Q: The target is a lipocalin-like domain-containing protein from bacteria, and the binder is a 76-residue miniprotein. Both the structures and the binding effects discussed here come from computation; none has been measured.
Target sequence: MTNPLDGKYRITSTTSYQGPIEKRSDGETEIRDGKTSRIDDAKCKWTSTFEILNDNEVKMTSVADPTNSAIDFLLTAPDGTPTREVTTYVANLKLSRKGDDKIQMSGQIHYGSDVVFLTMRKIGP
Starting binder sequence: FNPNIPFDTEDDGISVRNIKVEKEGDFLRVKFLAKYKSKDGKLRTKLFTIRIPYSPDITYEEVREEIIRAVKEYLQ

The two are predicted to dock like this:
């Protein structure tokens, strides 16, 4: 059984953007069985789950595990404090869905006063 | 036109990096480094700080549009 959100996605975020302003600097990821996983440049492991709440909302729960990151690396927790602990982030994403092939999720992740904008656009099955 | 084809022309695009967004009351404070071509033809880098009205519905694309507008207004 497959999850309705499964597929390949292009990700754009304010923290990952570098390049010409008129040309997006995007990453790619894959949602399988409602989950995705990646290791960032600091060697922190991110695992995310996606739960459709209704026709217009998805709950994204992301767990950051800094175990393999450099000893002086610190995450910013949701309350804005620095931490080396495994940390959970929750965001409600706006879901725009037109059939199985046109899926976009977008939202804001707040930690302290910092805001990261995220857009995920499905680009393949 | 294919926007990724290099020409024997000057690089006239705007590049940004290090975008940081902070919520400040009813506004987003947006800081970024922009690389642009000045009127003398040299590539320059400048730190910009702009403020955008906040709403829970504001999107990355809207923030990007405001970044572009701010850099272009500076270059006039």
């Amino acid at each position: 059984m497959t999850n309705p959100l499964d597929g390949k996605y292009r990700i754009t975020s304010t923290t990952s953007y570098q390049g010409p302003i008129e040309k997006r600097s995007d990453g790619e990821t894959e949602i399988r069985d409602g989950k995705t996983s990646r290791i960032d440049d600091a060697k922190c492991k991110w695992t995310s789950t996606f739960e459709i709440l209704n026709d217009n909302e998805v709950k994204m729960t992301s767990v950051a595990d800094p175990t393999n990151s450099a000893i002086d690396f610190l995450l910013t927790a949701p309350d804005g404090t620095p931490t080396r602990e495994v940390t959970t982030y929750v965001a409600n994403l706006k879901l725009s869905r037109k059939g199985d092939d046109k899926i976009q999720m977008s939202g804001q992740i707040h930690y302290g006063s910092d805001v990261v904008f995220l857009t995920m656009r499905k680009i393949g099955p | 036109f294919n926007p990724n084809i290099p020409f024997d022309t000057e690089d006239d695009g705007i590049s940004v990096r290090n975008i940081k967004v902070e919520k400040e009351g009813d506004f987003l404070r947006v800081k970024f480094l922009a690389k642009y071509k000045s009127k003398d033809g040299k590539l320059r880098t400048k730190l910009f700080t702009i403020r955008i009205p906040y709403s829970p519905d504001i999107t990355y694309e809207e923030v990007r549009e405001e970044i572009i507008r701010a850099v272009k207004e500076y270059l006039q």
Take K23E+I58A first. K23 is in the binder's third strand and I58 is in a loop. How does this variant compare with the starting design?

A: It is computed to be unfavorable, so the starting design remains the working design. Before the change, K23 pairs backbone to backbone with the target's S113, while I58 bonds through its backbone to Q108 and rests its side chain on F117. The variant has no reliably modelled pose, so its own contacts can't be read. A likely factor is size: alanine offers F117 much less nonpolar surface than isoleucine. K23E also reverses a charge, and the pair can't be separated.

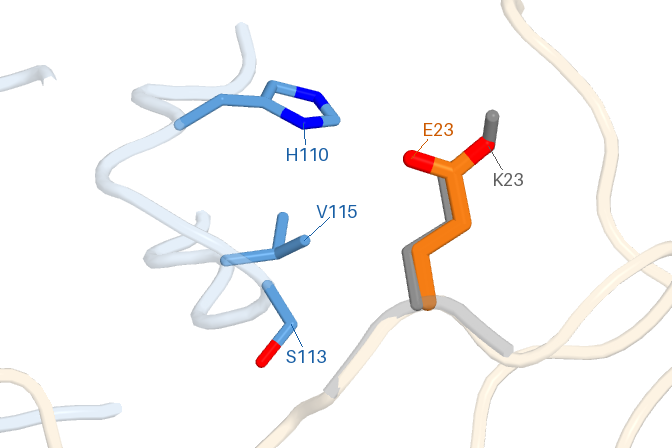
K23E, with the old side chain in gray, the new one in orange and the target's H110, S113 and V115 in blue; the variant is laid onto the earlier design's pose. Each close-up shows one of several predicted models, with close polar atoms joined by dashes; a bond that most other predictions lack is treated as absent in the text.

Q: What about S55G, a single mutation in the loop that leads to the helix?

A: This one comes out behind in the prediction, and S55 stays. The serine's listed contact is a hydrogen bond from its backbone to the target's Q108. Glycine has a backbone too, so the bond isn't ruled out chemically, yet the model finds no dependable placement for the variant. Perhaps glycine, lacking a side chain, leaves the loop too flexible to hold that backbone in position.

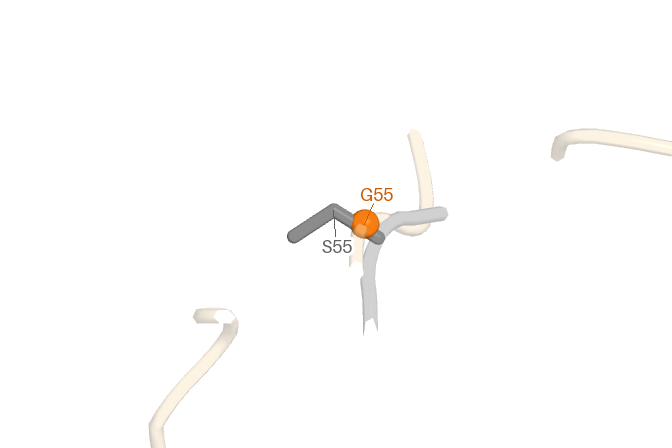
S55G laid onto the earlier design's pose, with no target residue close enough to be drawn.

Q: Now G13E+Y60K. G13 is in a loop and Y60 is on the first helix. What does the pair do?

A: The pair is expected to hurt, and neither mutation is kept. G13 has no lasting contact with the target, whereas Y60 lies against T14 and F117. The variant's pose is too uncertain to show what replaces those contacts. Trading an aromatic ring for a charged, flexible lysine beside F117 probably costs something, though G13E may contribute as well.

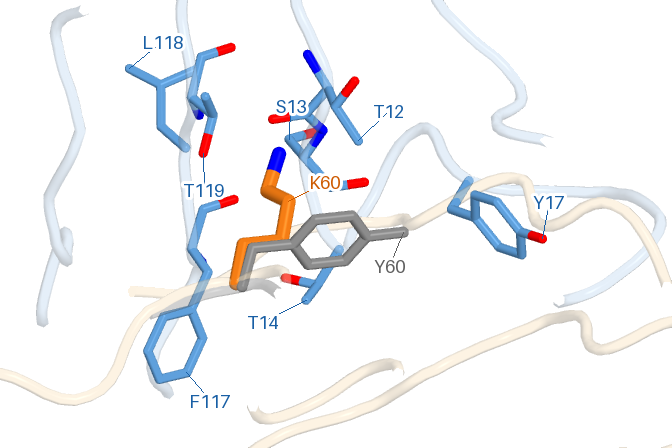
Y60K laid onto the earlier design's pose, near the target's T12, S13, T14, Y17, F117, L118 and T119.

Q: Consider I14N+P56L+R64L, spread over the second strand, a loop and the helix. Does it change the outlook?

A: Hardly: it is computed to be about level with the working design, which is left as it was. I14 and R64 don't touch the target steadily before or after mutation. P56 gives a backbone hydrogen bond to the target's Q108, and L56 still gives it. The modelled pose shifts somewhat, but the one listed contact survives, which fits a neutral result. Small effects that cancel can't be excluded.

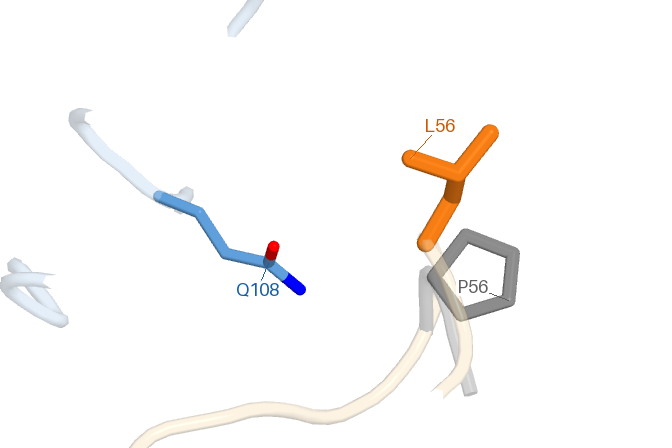
P56L beside the target's Q108.

Q: I19H+D57Y changes two loop positions. How does it fare?

A: It comes out behind in the prediction, so I19 and D57 are retained. I19 sits against the target's T14, and D57 makes only slight contact with Q108. No trustworthy pose emerges for the variant. Histidine is more polar than isoleucine and may suit I19's place less well, but D57Y adds a bulky ring at the same time, so the blame can't be assigned.

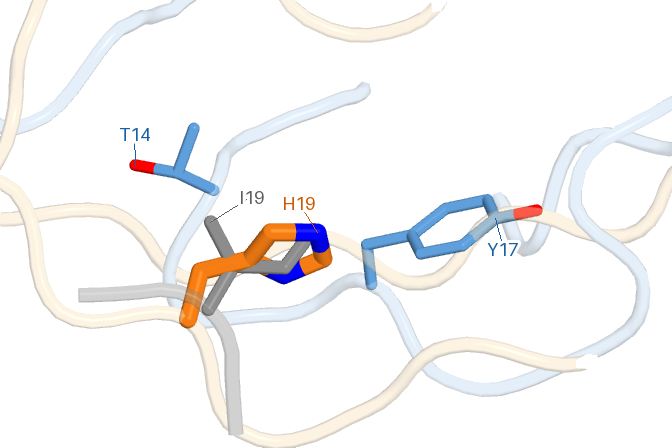
I19H laid onto the earlier design's pose, near the target's T14 and Y17.

Q: Y54F removes just one hydroxyl group, from a loop tyrosine. Is that enough to matter?

A: Yes, it is expected to hurt, and Y54 stays. In the working design, this tyrosine hydrogen-bonds to the target's Q108 and also lies against Q108 and H110. Phenylalanine keeps the ring but loses the hydroxyl, and the variant is no longer placed with confidence. Since this is the only mutation, the loss belongs to it. The likeliest reason is the missing polar group next to a polar glutamine.

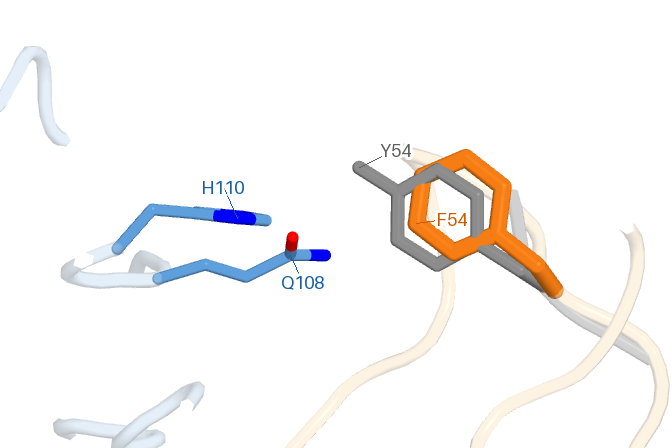
Y54F laid onto the earlier design's pose, beside the target's Q108 and H110.

Q: What happens with K20E+K23Y+D57P, two mutations in the third strand and one in a loop?

A: The prediction is unfavorable, and all three original residues remain. K20 lightly touches the target's D114, K23 pairs through its backbone with S113, and D57 brushes Q108. The variant's pose isn't reliable enough to compare contacts. K20E puts a negative charge near the negative D114, which plausibly repels, but the other two mutations could matter just as much.

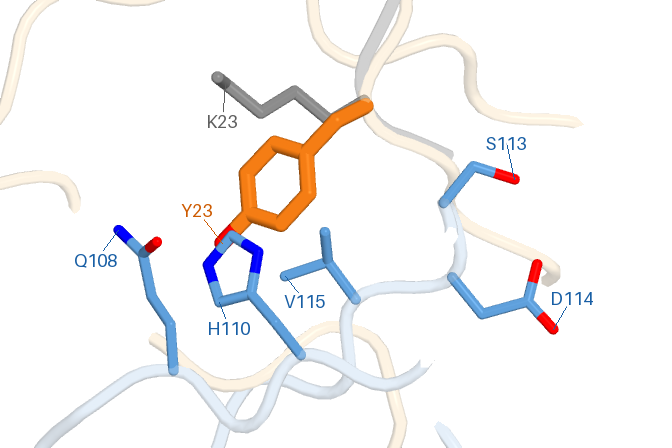
K23Y laid onto the earlier design's pose, with the target's Q108, H110, S113, D114 and V115.

Q: N18Q+L28H+R64Q touches a loop, the fourth strand and the helix. Better or worse?

A: Worse, according to the computation, so none of the three is adopted. N18 has a slight contact with the target's Y17, R64 has no steady one, and L28 lies on F117. The model can't settle the variant at the site. Putting polar histidine where leucine meets a phenylalanine is a reasonable suspect, although the bundle doesn't prove it.

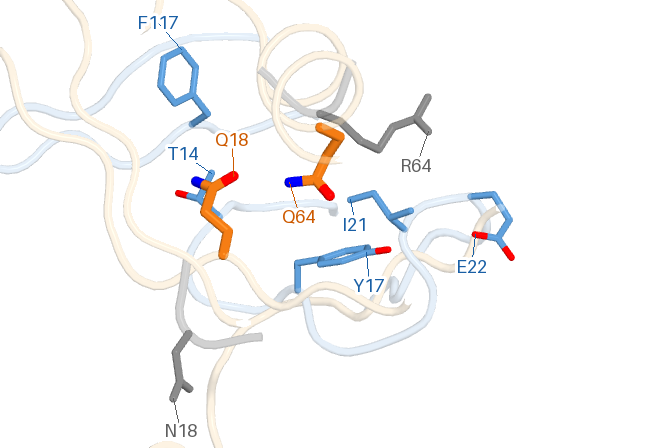
R64Q and N18Q laid onto the earlier design's pose, near the target's T14, Y17, I21, E22 and F117.

Q: And V21I+E22D+Y54D, with two neighbors in the third strand and the loop tyrosine?

A: It comes out behind in the prediction, and the working design doesn't change. V21 pairs by backbone with the target's V115 and rests on V115 and F117. E22 touches S113 but brings its negative charge close to D114, and aspartate would keep that charge. Y54 hydrogen-bonds to Q108. The variant lacks a dependable pose. Losing the tyrosine is probably harmful, since Y54F alone also fares worse, but the shares of V21I and E22D are unknown.

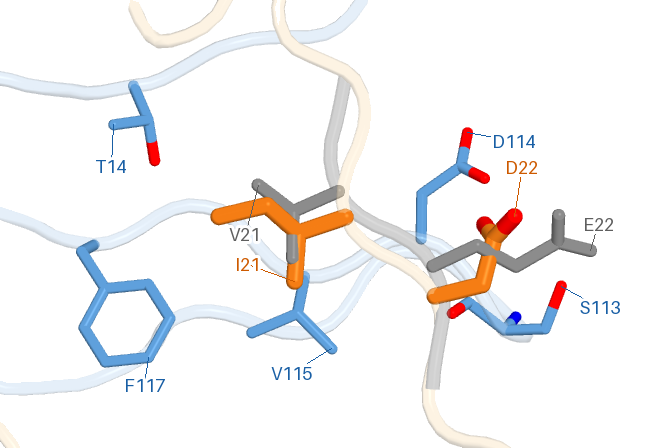
V21I and E22D near the target's T14, S113, D114, V115 and F117.

Q: L28I swaps one nonpolar side chain for another of the same size, in the fourth strand. What is the effect?

A: It is computed to be unfavorable, and L28 is kept. Leucine lies on the target's F117; the isoleucine variant has no pose firm enough to say what it touches. With only one mutation, the effect is its own. Polarity and size barely change, so the side chain's shape, branched at a different carbon, may be what matters against F117.

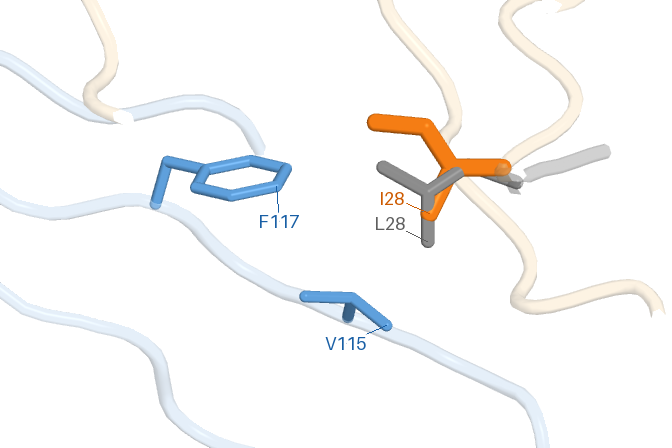
L28I beside the target's V115 and F117.

Q: Y60F takes the hydroxyl off the helix tyrosine. How does that turn out?

A: It comes out ahead in the prediction, so F60 joins the working design. Tyrosine and phenylalanine both lie on the target's T14 and F117, though the modelled pose shifts around them. The tyrosine's hydroxyl has no listed hydrogen bond to the target, so removing it may simply spare a polar group from sitting in a largely nonpolar contact. At Y54, where the hydroxyl does have a partner, the same swap is predicted to hurt.

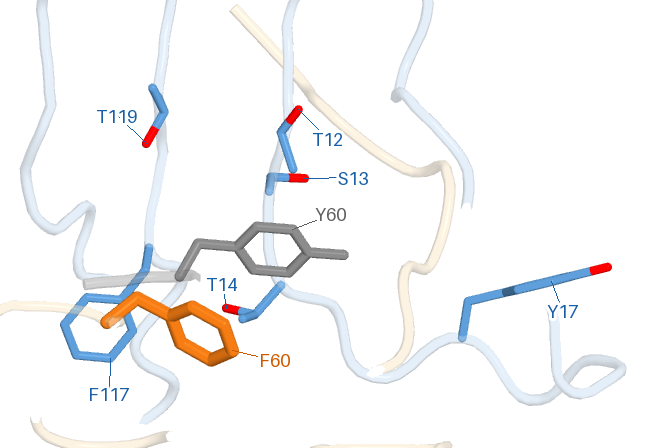
Y60F near the target's T12, S13, T14, Y17, F117 and T119.

Q: With F60 in place, what does D8N+V21D+V63L do, in a loop, the third strand and the helix?

A: It is expected to hurt badly, and the design carrying F60 stands. D8 touches the target's E22, V21 pairs with V115 and covers V115 and F117, and V63 also meets F117. None of these can be checked in the variant, whose placement is unreliable. V21D is a strong candidate for the damage, since it sets a charge among nonpolar side chains, but D8N and V63L may add to it.

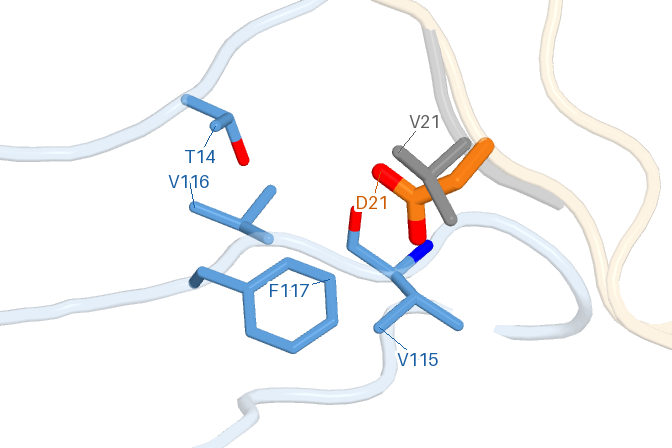
V21D laid onto the earlier design's pose, near the target's T14, V115, V116 and F117.

Q: D8L+I19N+I58M alters three loop positions. Where does it land?

A: Far behind in the prediction, so the working design is unchanged. This time a pose is available. D8 loses its contact with the target's E22, N19 makes only light contact, from T14 to Y17, and M58 keeps both the backbone bond to Q108 and the contact with F117. F60 even gains a contact with T12. These contacts don't account for so large a drop, and the three mutations can't be told apart.

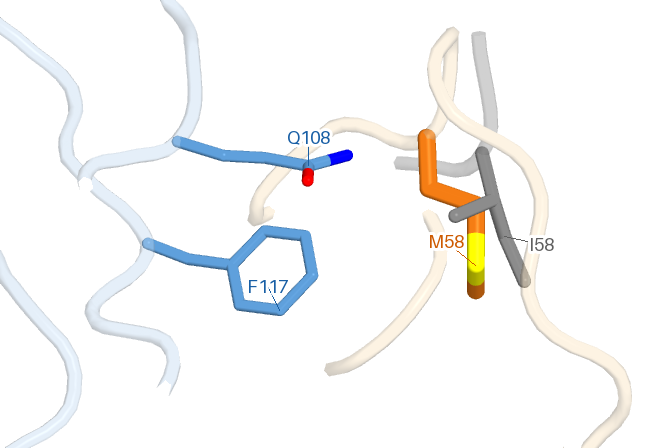
I58M beside the target's Q108 and F117.

Q: Does P6Q, a single mutation in the loop near the start of the chain, make a difference?

A: Essentially none: it is predicted to be on a par with the working design, which keeps P6. Neither proline nor glutamine holds a steady contact with the target, so a flat result is unsurprising, even though the modelled pose moves a little.

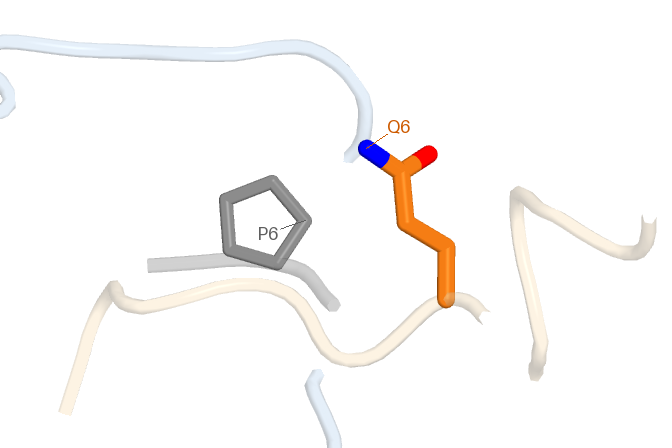
P6Q, with the earlier binder laid onto the new pose and no target residue close enough to be drawn.

Q: E22T+T59I pairs a third-strand position with a loop position. What is computed for it?

A: The pair is computed to be favorable, and both mutations enter the working design. E22 had its negative charge near the target's D114; T22 is neutral and rests on S113 and D114. T59 scarcely reached F117, while I59 settles against K94 and S106. Relief from the like charges is a plausible gain, as is the larger nonpolar side chain at 59, but the two arrive together and can't be ranked.

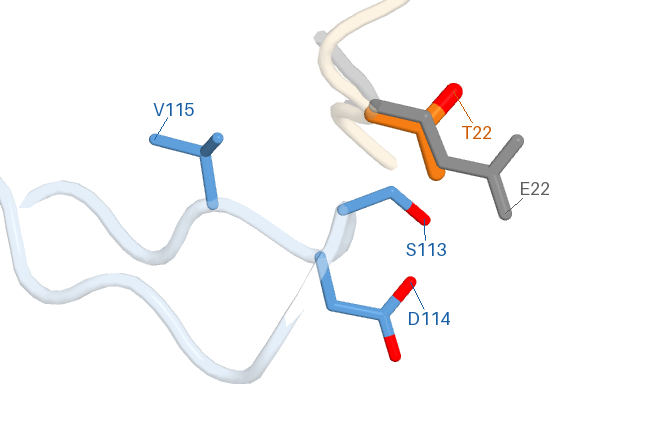
E22T near the target's S113, D114 and V115.

Q: Take F7Y+K23V, one mutation in the loop near the start of the chain and one in the third strand. Does it improve matters?

A: No, it comes out behind in the prediction, and F7 and K23 remain. On contacts alone, that is puzzling. Y7 now touches the target's T12 and R24, V23 preserves the backbone pairing with S113, and elsewhere N2 reaches D40 and I5 reaches S25. The pose shifts too. The added contacts don't explain the poorer result, and which mutation is responsible stays open.

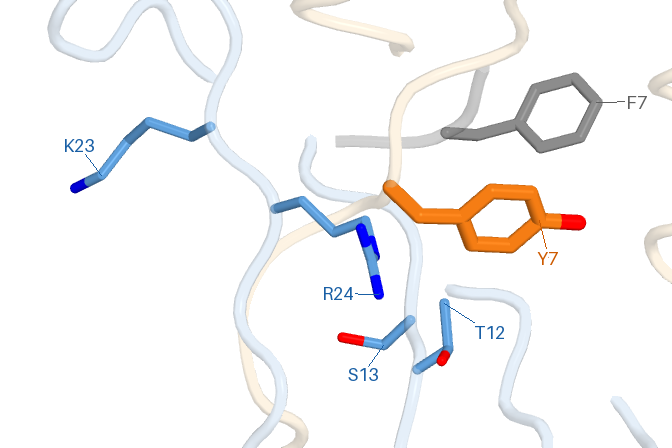
F7Y near the target's T12, S13, K23 and R24.

Q: D8E+V21A+F27K changes a loop, the third strand and the fourth strand. What is the verdict?

A: It is expected to help, so E8, A21 and K27 are carried forward. The contacts are mixed. A21 keeps the backbone pairing with the target's V115 and still meets F117, but gives up V21's contact with the V115 side. Positions 8 and 27 have no steady target contact before or after. F7 gains contacts with T12 and S13, including a backbone pairing with S13. Against that, K20 loses a salt bridge to D114, T22 its contact with D114, and Y54 its contact with H110. The gains around F7 may outweigh the losses, but no single mutation can claim the benefit.

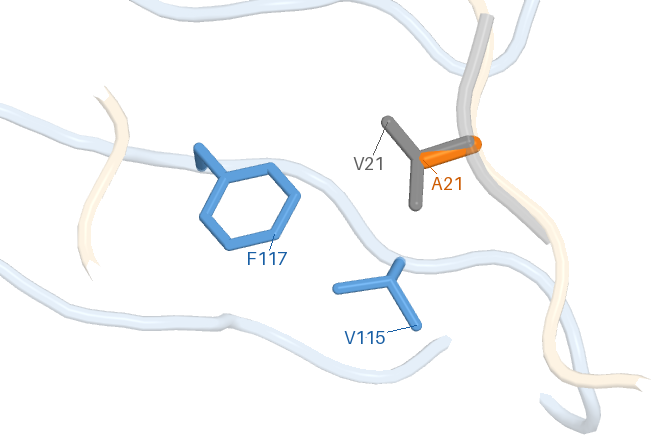
V21A beside the target's V115 and F117.

Q: And N18I+V63W, in a loop and on the helix?

A: This variant is computed to be strongly unfavorable, and the working design keeps N18 and V63. I18 gains a contact with the target's T14, and W63 still lies on F117. Elsewhere, I5 lets go of G27, I19 of T14 and Y54 of Q108. Tryptophan is far larger than valine and may push neighboring parts of the binder out of place, though N18I could share the blame.

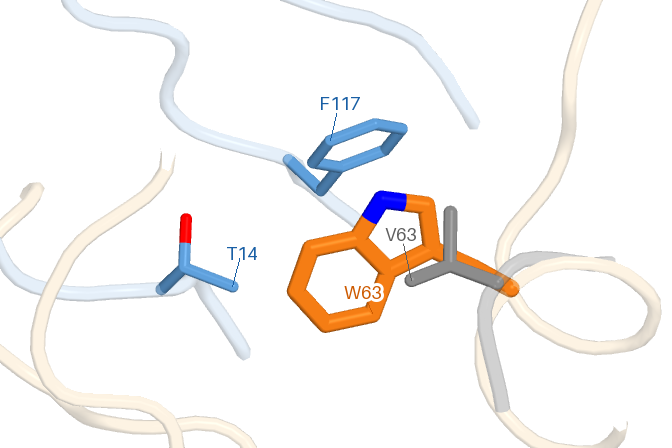
V63W near the target's T14 and F117.

Q: Which design stands best after all of these, and what does it carry?

A: The best is the working design with Y60F, E22T, T59I, D8E, V21A and F27K, predicted to be far better than the starting design.
Best design sequence: FNPNIPFETEDDGISVRNIKATKEGDKLRVKFLAKYKSKDGKLRTKLFTIRIPYSPDIIFEEVREEIIRAVKEYLQ

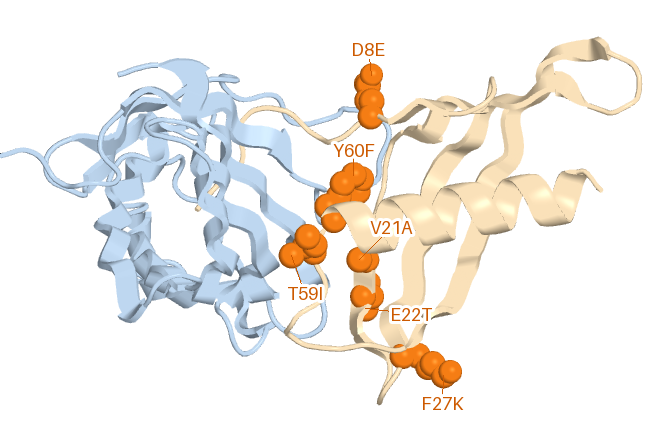
The whole complex, with the target in pale blue, the binder in pale orange, and the side chains that differ from the start as orange spheres.

Q: What, then, does this target want from a binder?

A: The predictions favor a nonpolar cluster around the target's F117, formed by A21, L28, I58, F60 and V63. At 60 they favor an aromatic ring without a hydroxyl. At 28 they favor leucine, even over isoleucine. V63 is best left alone for now, since leucine and tryptophan both appear in much poorer variants, though never by themselves. Position 21 accepts alanine within a successful group, while aspartate there belongs to a very poor one. I58 also looks worth keeping, with the same caution about grouped mutations.

Around the target's Q108, the favored features are polar. Y54 needs its hydroxyl, S55 should not become glycine, and the backbones of 55, 56 and 58 all bond to Q108. Position 56 itself seems tolerant, since leucine keeps its bond.

Along the third strand, backbone pairing with S113 and V115 holds the edge in place. Near D114, a neutral threonine at 22 looks better than an acid, and a positive lysine at 20 looks safer than glutamate, though both lessons come from combined mutations. I59 beside K94 and S106 arrived with T22, so its own value is unproven.

The loop at the start of the chain also carries contacts in the best model: F1 on I11, I109 and L118, N4 bonded to R38 and the backbone of D26, and F7 across T12, S13, T14, F117 and T119. F7 is better kept than changed to tyrosine, as far as one paired variant can show.

What to avoid, on these predictions, is charge against F117, extra negative charge near D114, and loss of the tyrosine hydroxyl at Q108. Extra contacts alone are no guarantee: F7Y+K23V gains several and is still predicted to be worse.